An arginine on a helix of the target, next to an isoleucine, offers a binder both a positive charge to pair with and a long side chain to lean against. The target is a WD repeat-containing protein from Cylindrospermopsis.

Target sequence: MNNLENVANDNHDAIRSILRAINFSQGQFSLIFLHCNCVRLHQKIAVKLRSSYCTKIEEINLSPSAMSLYDNISATMVNIQPYAVMVFGLDAVKNLDSILQVSNQIREEFSKKFAFPLFIWIDDQVLRRIIRIAPDLESWGTIIDIDNFLN

Starting minibinder, 68 residues: MNVAERIAQRYIERGRQPGLTKAEIEEIPREGLAELREELKKAKTDREKDEAVDAIVFLRREFIKILQ

Here is the predicted structure of the unmutated complex.
Amino acid sequence: MNNLENVANDNHDAIRSILRAINFSQGQFSLIFLHCNCVRLHQKIAVKLRSSYCTKIEEINLSPSAMSLYDNISATMVNIQPYAVMVFGLDAVKNLDSILQVSNQIREEFSKKFAFPLFIWIDDQVLRRIIRIAPDLESWGTIIDIDNFLN
Amino acid sequence: MNVAERIAQRYIERGRQPGLTKAEIEEIPREGLAELREELKKAKTDREKDEAVDAIVFLRREFIKILQ
């Protein structure tokens, strides 16, 4: 218990912000970019959410060969109604620009099909490409700067 | 210094002025990001677009430091 409380205290504001976004977006689509340049940090947050807060967040780890953000998310929904979806690995895909271009073009399909908050982990590299290639998708999203909570 | 960098630096300098409240400092990057997004829309070359994007990321990063 003390180790979990210590980890929760160290990451409390980031986890609280994620949980607030989940609570405010129940039954509705929302797009949240979790901006973090520290790999250890987003792994810690994911572990903490799974083990300590009893949330039904569906985690998606994009393969480097992923072709579509929308399709990977849709595939998790066949038999599941998630409270939230959290996407990892966008920084490692080979086809980032193509994924972003398509996602920008079909952004309305996200809100039509998904009725939950969608969290996407991004670093500076991915953020630069989002701003450049997917400005309409970006305008639908909120950016939470995770590095702020632990510095 | 390119146009986008000059815009970002102007807002950063405003955010470093003494006597500002936290709420006042938080509003400055909103104004700066809006102006830089207009520069991105006006940009005609890949270089100009990349410069605007770099300035946006730079402005965000510097205000993270200012607000710590």
């Amino acid at each position: 218990m003390n180790n979990l409380e210590n980890v929760a205290n160290d990451n409390h504001d980031a986890i609280r912000s994620i949980l607030r976004a989940i609570n405010f977006s129940q039954g509705q689509f929302s797009l949240i970019f979790l901006h973090c340049n520290c790999v250890r940090l987003h792994q810690k947050i994911a572990v903490k959410l799974r083990s300590s807060y009893c949330t039904k967040i569906e985690e998606i780890n994009l393969s480097p060969s992923a072709m579509s953000l929308y399709d990977n998310i849709s595939a998790t929904m066949v038999n599941i109604q998630p409270y939230a979806v959290m996407v990892f690995g966008l920084d490692a895909v080979k086809n980032l620009d193509s994924i972003l271009q398509v996602s920008n073009q079909i952004r309305e399909e996200f809100s039509k099909k998904f009725a939950f908050p969608l969290f996407i982990w991004i670093d500076d590299q991915v953020l630069r490409r989002i701003i450049r290639i997917a400005p309409d998708l970006e305008s639908w999203g909120t950016i939470i700067d995770i590095d702020n909570f632990l510095n | 210094m390119n146009v986008a960098e000059r815009i970002a630096q102007r807002y950063i300098e405003r955010g470093r002025q003494p006597g500002l409240t936290k709420a006042e400092i938080e509003e400055i990057p909103r104004e700066g990001l809006a102006e830089l997004r207009e520069e991105l829309k006006k940009a005609k070359t890949d270089r100009e677009k990349d410069e605007a994007v770099d300035a946006i990321v730079f402005l965000r990063r510097e205000f993270i430091k200012i607000l710590q």

All structures and binding outcomes here are computed predictions, not measurements.

That arginine is Arg132. At the start, the binder's third helix pairs Asp46 and Asp50 with it, Asp54 with Arg128, and Arg60 with Asp145, while Val53 and Ile56 cover Ile131. From the second helix, Arg37 reaches Glu138. Residues numbered above 100 belong to the target, and the rest to the binder unless stated otherwise.

Problem. What happens with lysine in place of Arg30, in the second helix?

Solution. Predicted affinity stays about level. Neither side chain makes lasting contact with the target, and the starting design remains the baseline.

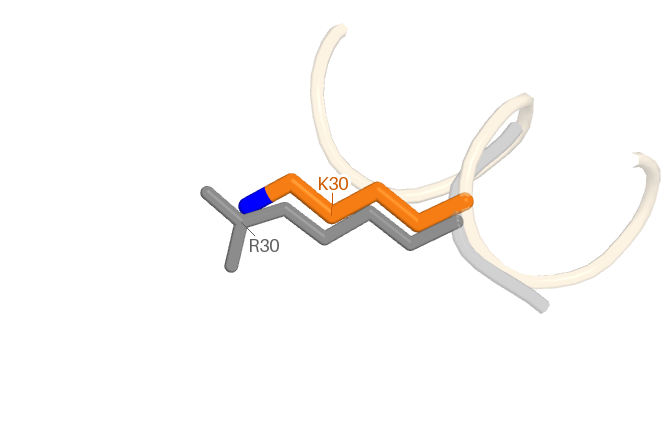
Lysine in place of Arg30, with the old side chain gray and the new orange; target residues, blue in close-ups, are too distant to appear. Each close-up shows one of several predicted models, with close polar atoms joined by dashes; the text follows the consensus of the predictions, so the two can differ.

Problem. How does a design fare with asparagine in place of Arg37, glutamate in place of Val53, histidine in place of Val57 and leucine in place of Arg60?

Solution. It badly underperforms the baseline in silico, with no reliable placement on the target. Losing the arginines that pair with Glu138 and Asp145 may contribute, as may putting a charge against nonpolar Ile131.

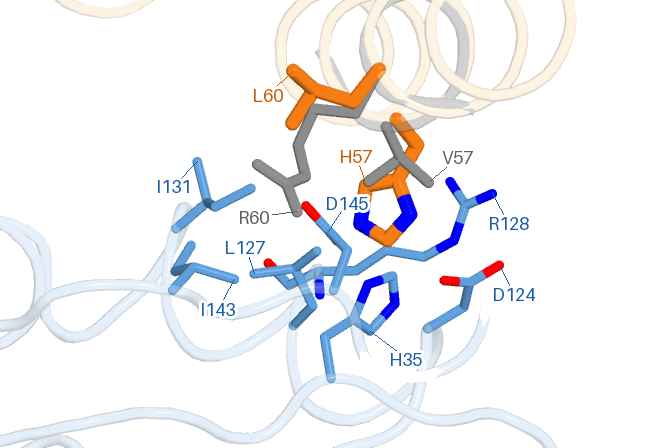
Histidine in place of Val57 and leucine in place of Arg60, overlaid on the earlier pose near target Arg128 and Asp145.

Problem. Does glycine in place of Ala43, in the loop before the third helix, matter?

Solution. The design roughly ties in silico, so the baseline stands. Neither residue steadily touches the target, although Lys49 no longer holds its positive charge near Arg132.

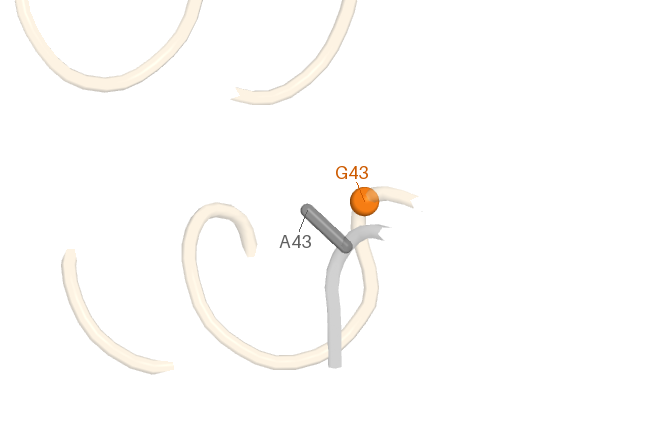
Glycine in place of Ala43, with no target residue near enough to draw.

Problem. What follows from tryptophan in place of both Asp46 and Asp50, with glutamine in place of both Lys49 and Val57?

Solution. Predicted affinity decreases sharply, and no dependable complex emerges. In the baseline, both aspartates form salt bridges with Arg132 while Lys49 lies against it. Bulky, neutral tryptophans cannot supply that charge pairing, a likely part of the loss.

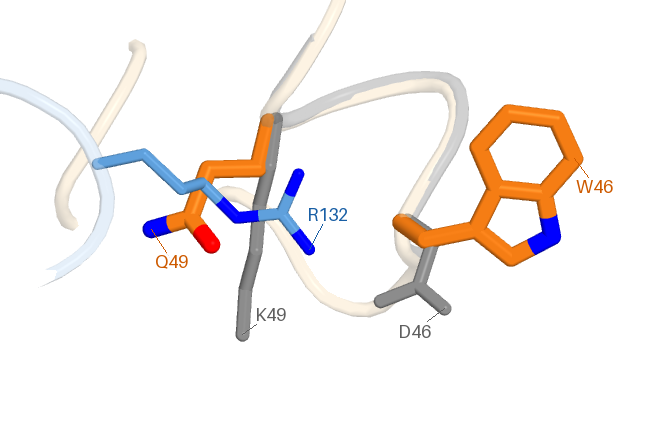
Tryptophan in place of Asp46 and glutamine in place of Lys49, overlaid on the earlier pose beside target Arg132.

Problem. What about aspartate in place of Arg60 and glutamine in place of Arg61, late in the third helix?

Solution. This design underperforms heavily in silico, and its position is uncertain. The arginines pair with Asp145 and Asp124 respectively. Both pairings are given up, and the new aspartate would probably repel Asp145.

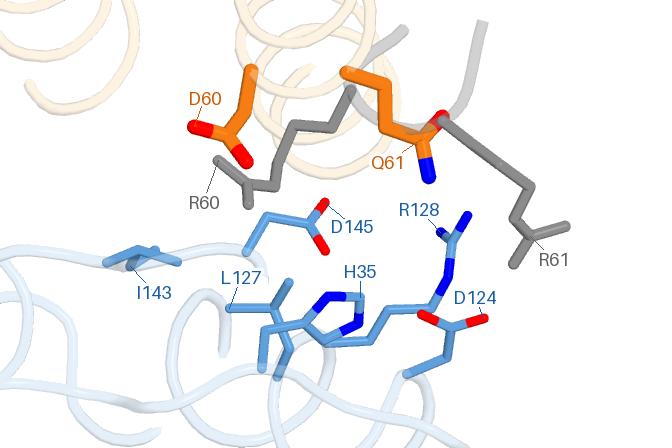
Aspartate in place of Arg60 and glutamine in place of Arg61, near target Asp124 and Asp145.

Problem. What comes of arginine in place of Gln17, valine in place of Glu39, glutamate in place of Arg61 and leucine in place of Ile64?

Solution. Predicted affinity increases, and all four replacements enter the baseline. Positions 17 and 39 have no stable target contact, and Leu64 rests on Asp145 as isoleucine does. Glu61 removes a positive charge near Arg128, but trades a salt bridge with Asp124 for a like-charge encounter. These mixed contacts do not clearly explain the gain.

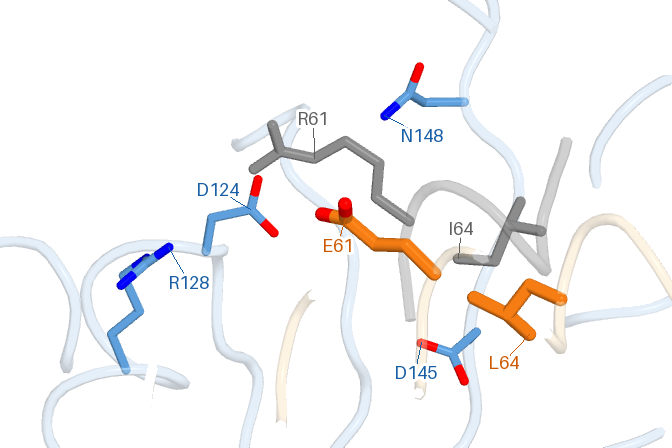
Leucine in place of Ile64 and glutamate in place of Arg61, with target Asp124, Arg128 and Asp145.

Problem. How do asparagine in place of Asp46 and glycine in place of Arg60 compare with this baseline?

Solution. They bring a large decrease in predicted affinity, leaving no trustworthy binding arrangement. The charges that pair with Arg132 and Asp145 both disappear, plausibly loosening the third helix at widely separated points.

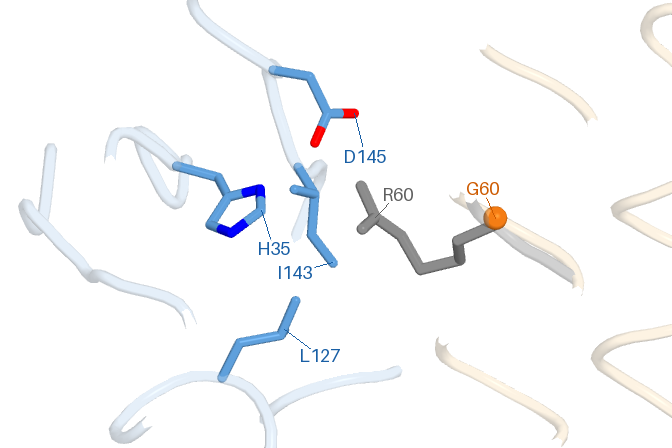
Glycine in place of Arg60, overlaid on the earlier pose near target Ile143 and Asp145.

Problem. What is the effect of glutamine in place of Glu24 and tryptophan in place of Val57?

Solution. The design outperforms the baseline in silico and succeeds it. Where valine meets only Arg128, the broad tryptophan ring spreads over Asp124, Leu127, Arg128 and Ile131. Leu40 shifts from Ile131 to Pro135, and Lys41 gains contact with Pro135 and a salt bridge to Asp136. Meanwhile, Val53 leaves Arg128 and Arg60 leaves Ile143. Position 24 has no steady contact either way, so tryptophan is the likelier contributor, though it is not isolated here.

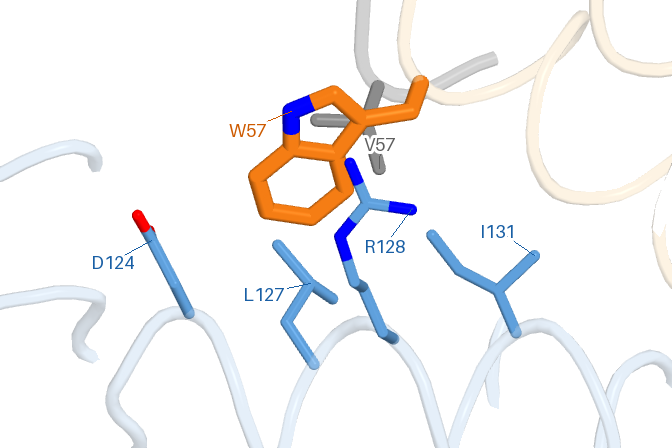
Tryptophan in place of Val57, among target Asp124, Leu127, Arg128 and Ile131.

Problem. Suppose the third helix carries aspartate in place of Lys49 and tyrosine in place of Asp50. What results?

Solution. Predicted affinity decreases steeply, and the binder cannot be placed with confidence. Arg132 loses its packing partner Lys49 and its salt bridge to Asp50. An acid one position earlier apparently cannot compensate.

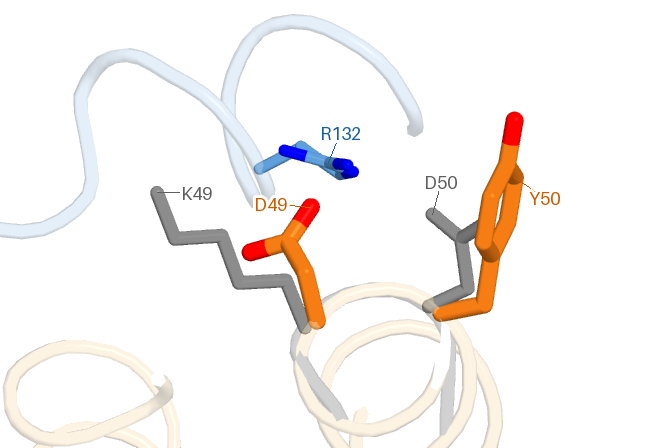
Tyrosine in place of Asp50 and aspartate in place of Lys49, overlaid on the earlier pose beside target Arg132.

Problem. What does glutamate in place of Trp57 do by itself?

Solution. It about matches the baseline in silico, and Trp57 is retained. Glutamate gives up the ring's wide coverage but lies along Arg128 and forms a salt bridge with it. Val53 regains Arg128, and Arg60 regains Ile143. Charge pairing and restored packing seem to offset the lost surface.

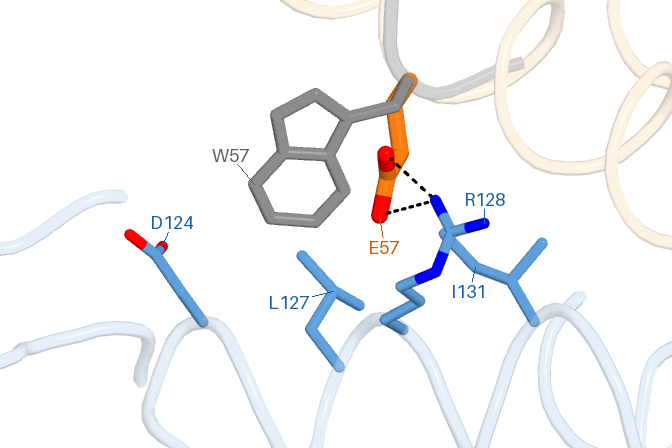
Glutamate in place of Trp57, with target Asp124, Leu127, Arg128 and Ile131.

Problem. How does the binder respond to arginine in place of Lys41, methionine in place of Lys49, and alanine in place of both Val53 and Trp57?

Solution. It underperforms by a wide margin in silico, with no settled position. Alanines are probably too short to reproduce the packing around Ile131. The contacts of Lys41 with Asp136 and Lys49 with Arg132 are also at stake, so no single cause can be assigned.

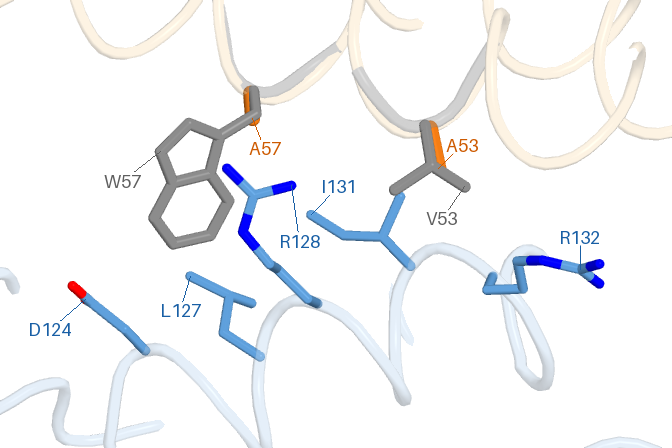
Alanine in place of Trp57 and Val53, overlaid on the earlier pose near target Arg128, Ile131 and Arg132.

Problem. And lysine in place of Val53, alone?

Solution. Predicted affinity decreases greatly, and no credible complex is found. Valine nestles against Ile131 and Arg132. A long, positive side chain there would likely crowd the isoleucine and repel the arginine.

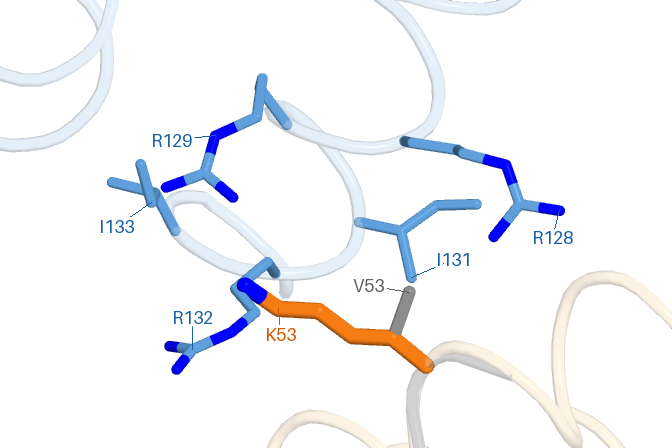
Lysine in place of Val53, overlaid on the earlier pose near target Arg128, Ile131 and Arg132.

Problem. What happens with phenylalanine in place of Leu40, glutamate in place of Lys49, tyrosine in place of Asp54 and valine in place of Ile56?

Solution. In silico the design underperforms severely, its placement unresolved. Tyrosine cannot keep the salt bridge from Asp54 to Arg128. The other replacements alter side chains that fit against Ile131, Arg132 and Pro135, so both charge and shape may suffer.

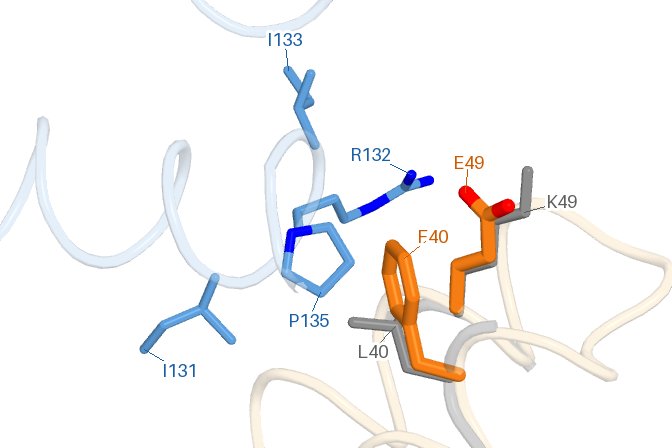
Phenylalanine in place of Leu40 and glutamate in place of Lys49, overlaid on the earlier pose near target Arg132 and Pro135.

Problem. What follows from asparagine in place of Arg37, leucine in place of Lys49, arginine in place of Trp57 and serine in place of Arg60?

Solution. A large decrease in predicted affinity follows, and the binder is modelled on a different surface. There Leu49 meets the target's Arg20, Asn23 and Phe24, and Arg57 meets the target's Leu4, Val7 and His12. Losing the salt bridges to Glu138 and Asp145, while bringing a positive charge toward Arg128, may disfavor the original site.

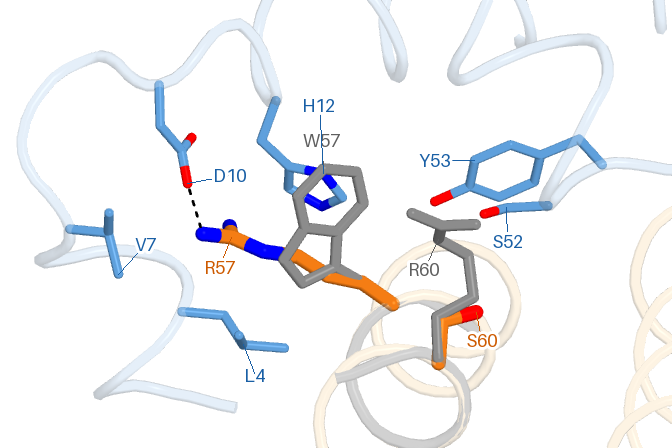
Arginine in place of Trp57 and serine in place of Arg60, with the old binder overlaid on the new pose near target Leu4, Val7, His12 and Ser52.

Problem. How does a design do with phenylalanine in place of both Arg37 and Leu64, methionine in place of Val53 and arginine in place of Ile56?

Solution. It strongly underperforms in silico and lacks a convincing docked position. The salt bridge to Glu138 is forfeited, and the compact nonpolar residues on Ile131 give way to longer ones, one of them charged. Either change could hurt.

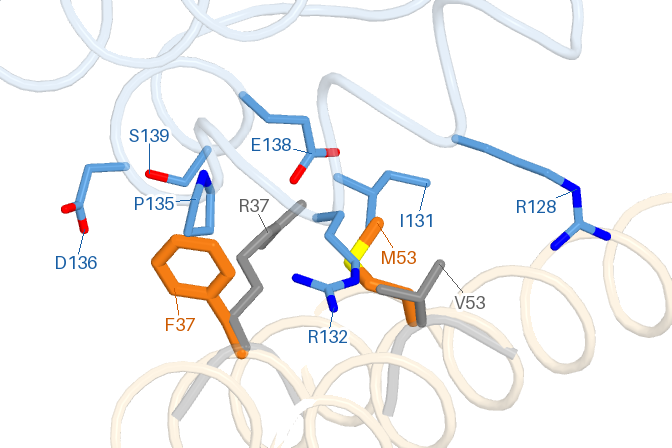
Methionine in place of Val53 and phenylalanine in place of Arg37, overlaid on the earlier pose near target Ile131, Arg132 and Glu138.

Problem. What about phenylalanine in place of both Leu40 and Lys49, glutamate in place of Asp46 and leucine in place of Trp57?

Solution. Predicted affinity decreases markedly, and the new contacts cannot be read reliably. Leu40, Asp46 and Lys49 all meet Arg132 in the baseline, so enlarging them together may crowd it, even though position 46 stays acidic.

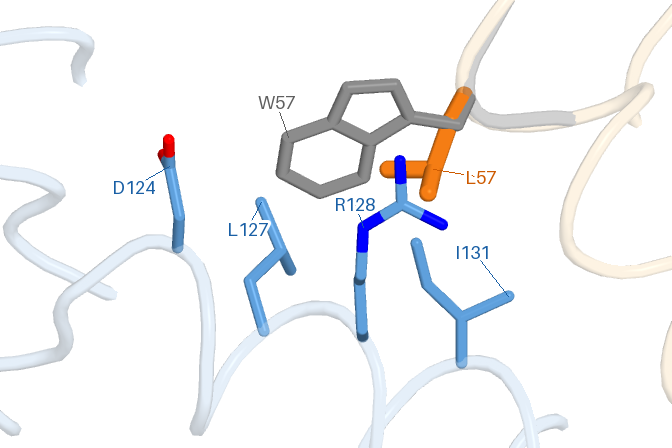
Leucine in place of Trp57, overlaid on the earlier pose near target Leu127, Arg128 and Ile131.

Problem. What does glycine in place of Ala43 do in the present baseline?

Solution. This time it outperforms in silico and is carried forward. The loop residue still has no steady target contact, so the contacts offer no explanation. Added flexibility might help the helices settle, but the earlier tie suggests that any benefit depends on context.

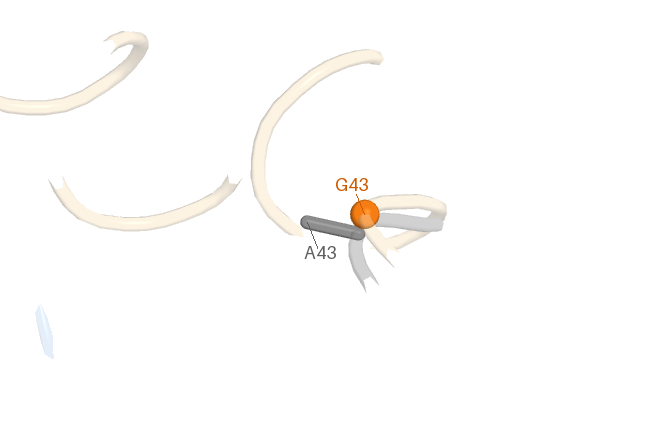
Glycine in place of Ala43, with no target residue within drawing range.

Problem. What is the result of histidine in place of Arg37?

Solution. Predicted affinity decreases sharply. Arginine forms a salt bridge with Glu138 and lies against Ser139, whereas the shorter, mostly neutral histidine only grazes Ile131 and Glu138. Leu40 slips from Arg132 and Pro135 to Ile131, and Lys41 loses Pro135. This lone replacement suggests that arginine's reach and charge hold the second helix in position.

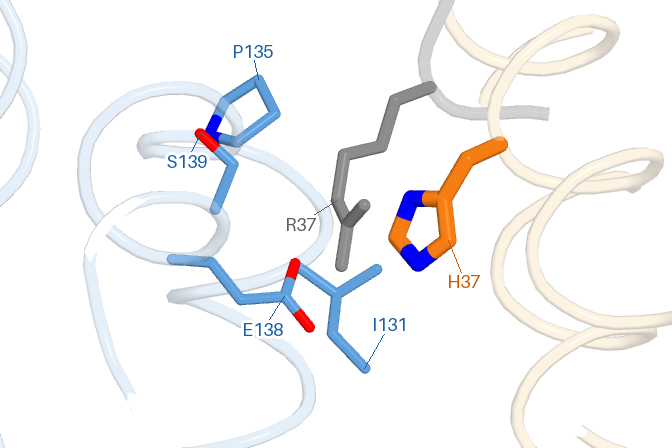
Histidine in place of Arg37, with target Ile131, Pro135, Glu138 and Ser139.

Problem. How do leucine in place of Val53 and phenylalanine in place of Trp57 fare?

Solution. Together they underperform drastically in silico, giving no well-defined complex. Both remain hydrophobic, but leucine may be too large for valine's niche at Ile131 and Arg132. Phenylalanine offers neither tryptophan's breadth nor glutamate's pairing with Arg128. The effects cannot be separated.

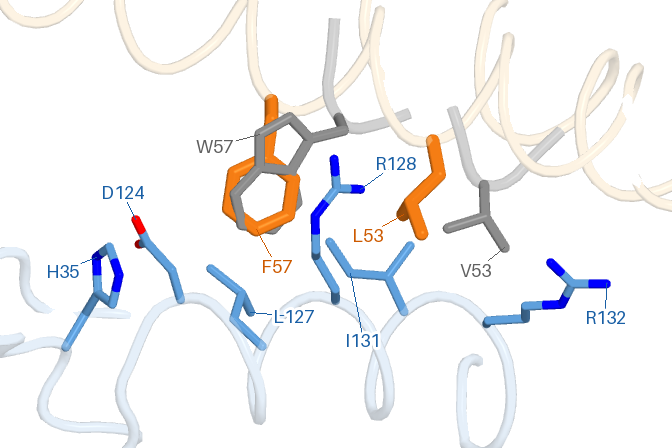
Phenylalanine in place of Trp57 and leucine in place of Val53, with target Leu127, Arg128, Ile131 and Arg132.

The best design overall carries Arg17, Gln24, Val39, Gly43, Trp57, Glu61 and Leu64. It far outperforms the start in silico, and its interface is predicted with confidence.

Final sequence: MNVAERIAQRYIERGRRPGLTKAQIEEIPREGLAELREVLKKGKTDREKDEAVDAIWFLREEFLKILQ

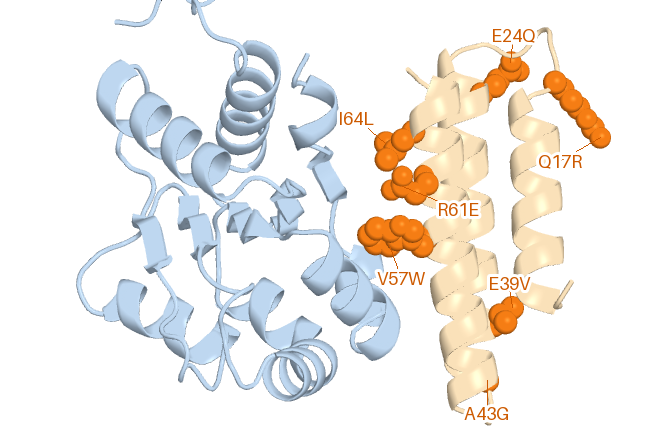
The final complex, with the target pale blue, the binder pale orange and side chains that differ from the start as orange spheres.

The predictions favor a binder that covers the target's Ile131 with compact nonpolar residues, Val53 and Ile56, and complements the surrounding charges. Asp46 and Asp50 face Arg132, Asp54 faces Arg128, and the long, positive Arg37, Lys41 and Arg60 reach Glu138, Asp136 and Asp145 respectively. Arg60 also hydrogen-bonds to the target's His35, while Leu40, Lys49 and Leu64 add packing. Position 57 does about equally well with a broad tryptophan or a glutamate paired with Arg128.

The evidence is clearest for keeping Arg37 and Val53, where single replacements greatly decrease predicted affinity. Support for the aspartates and Arg60 comes from combined replacements. The predictions disfavor removing those charge partners, putting charge or extra bulk at position 53, and crowding Arg132 with aromatic rings.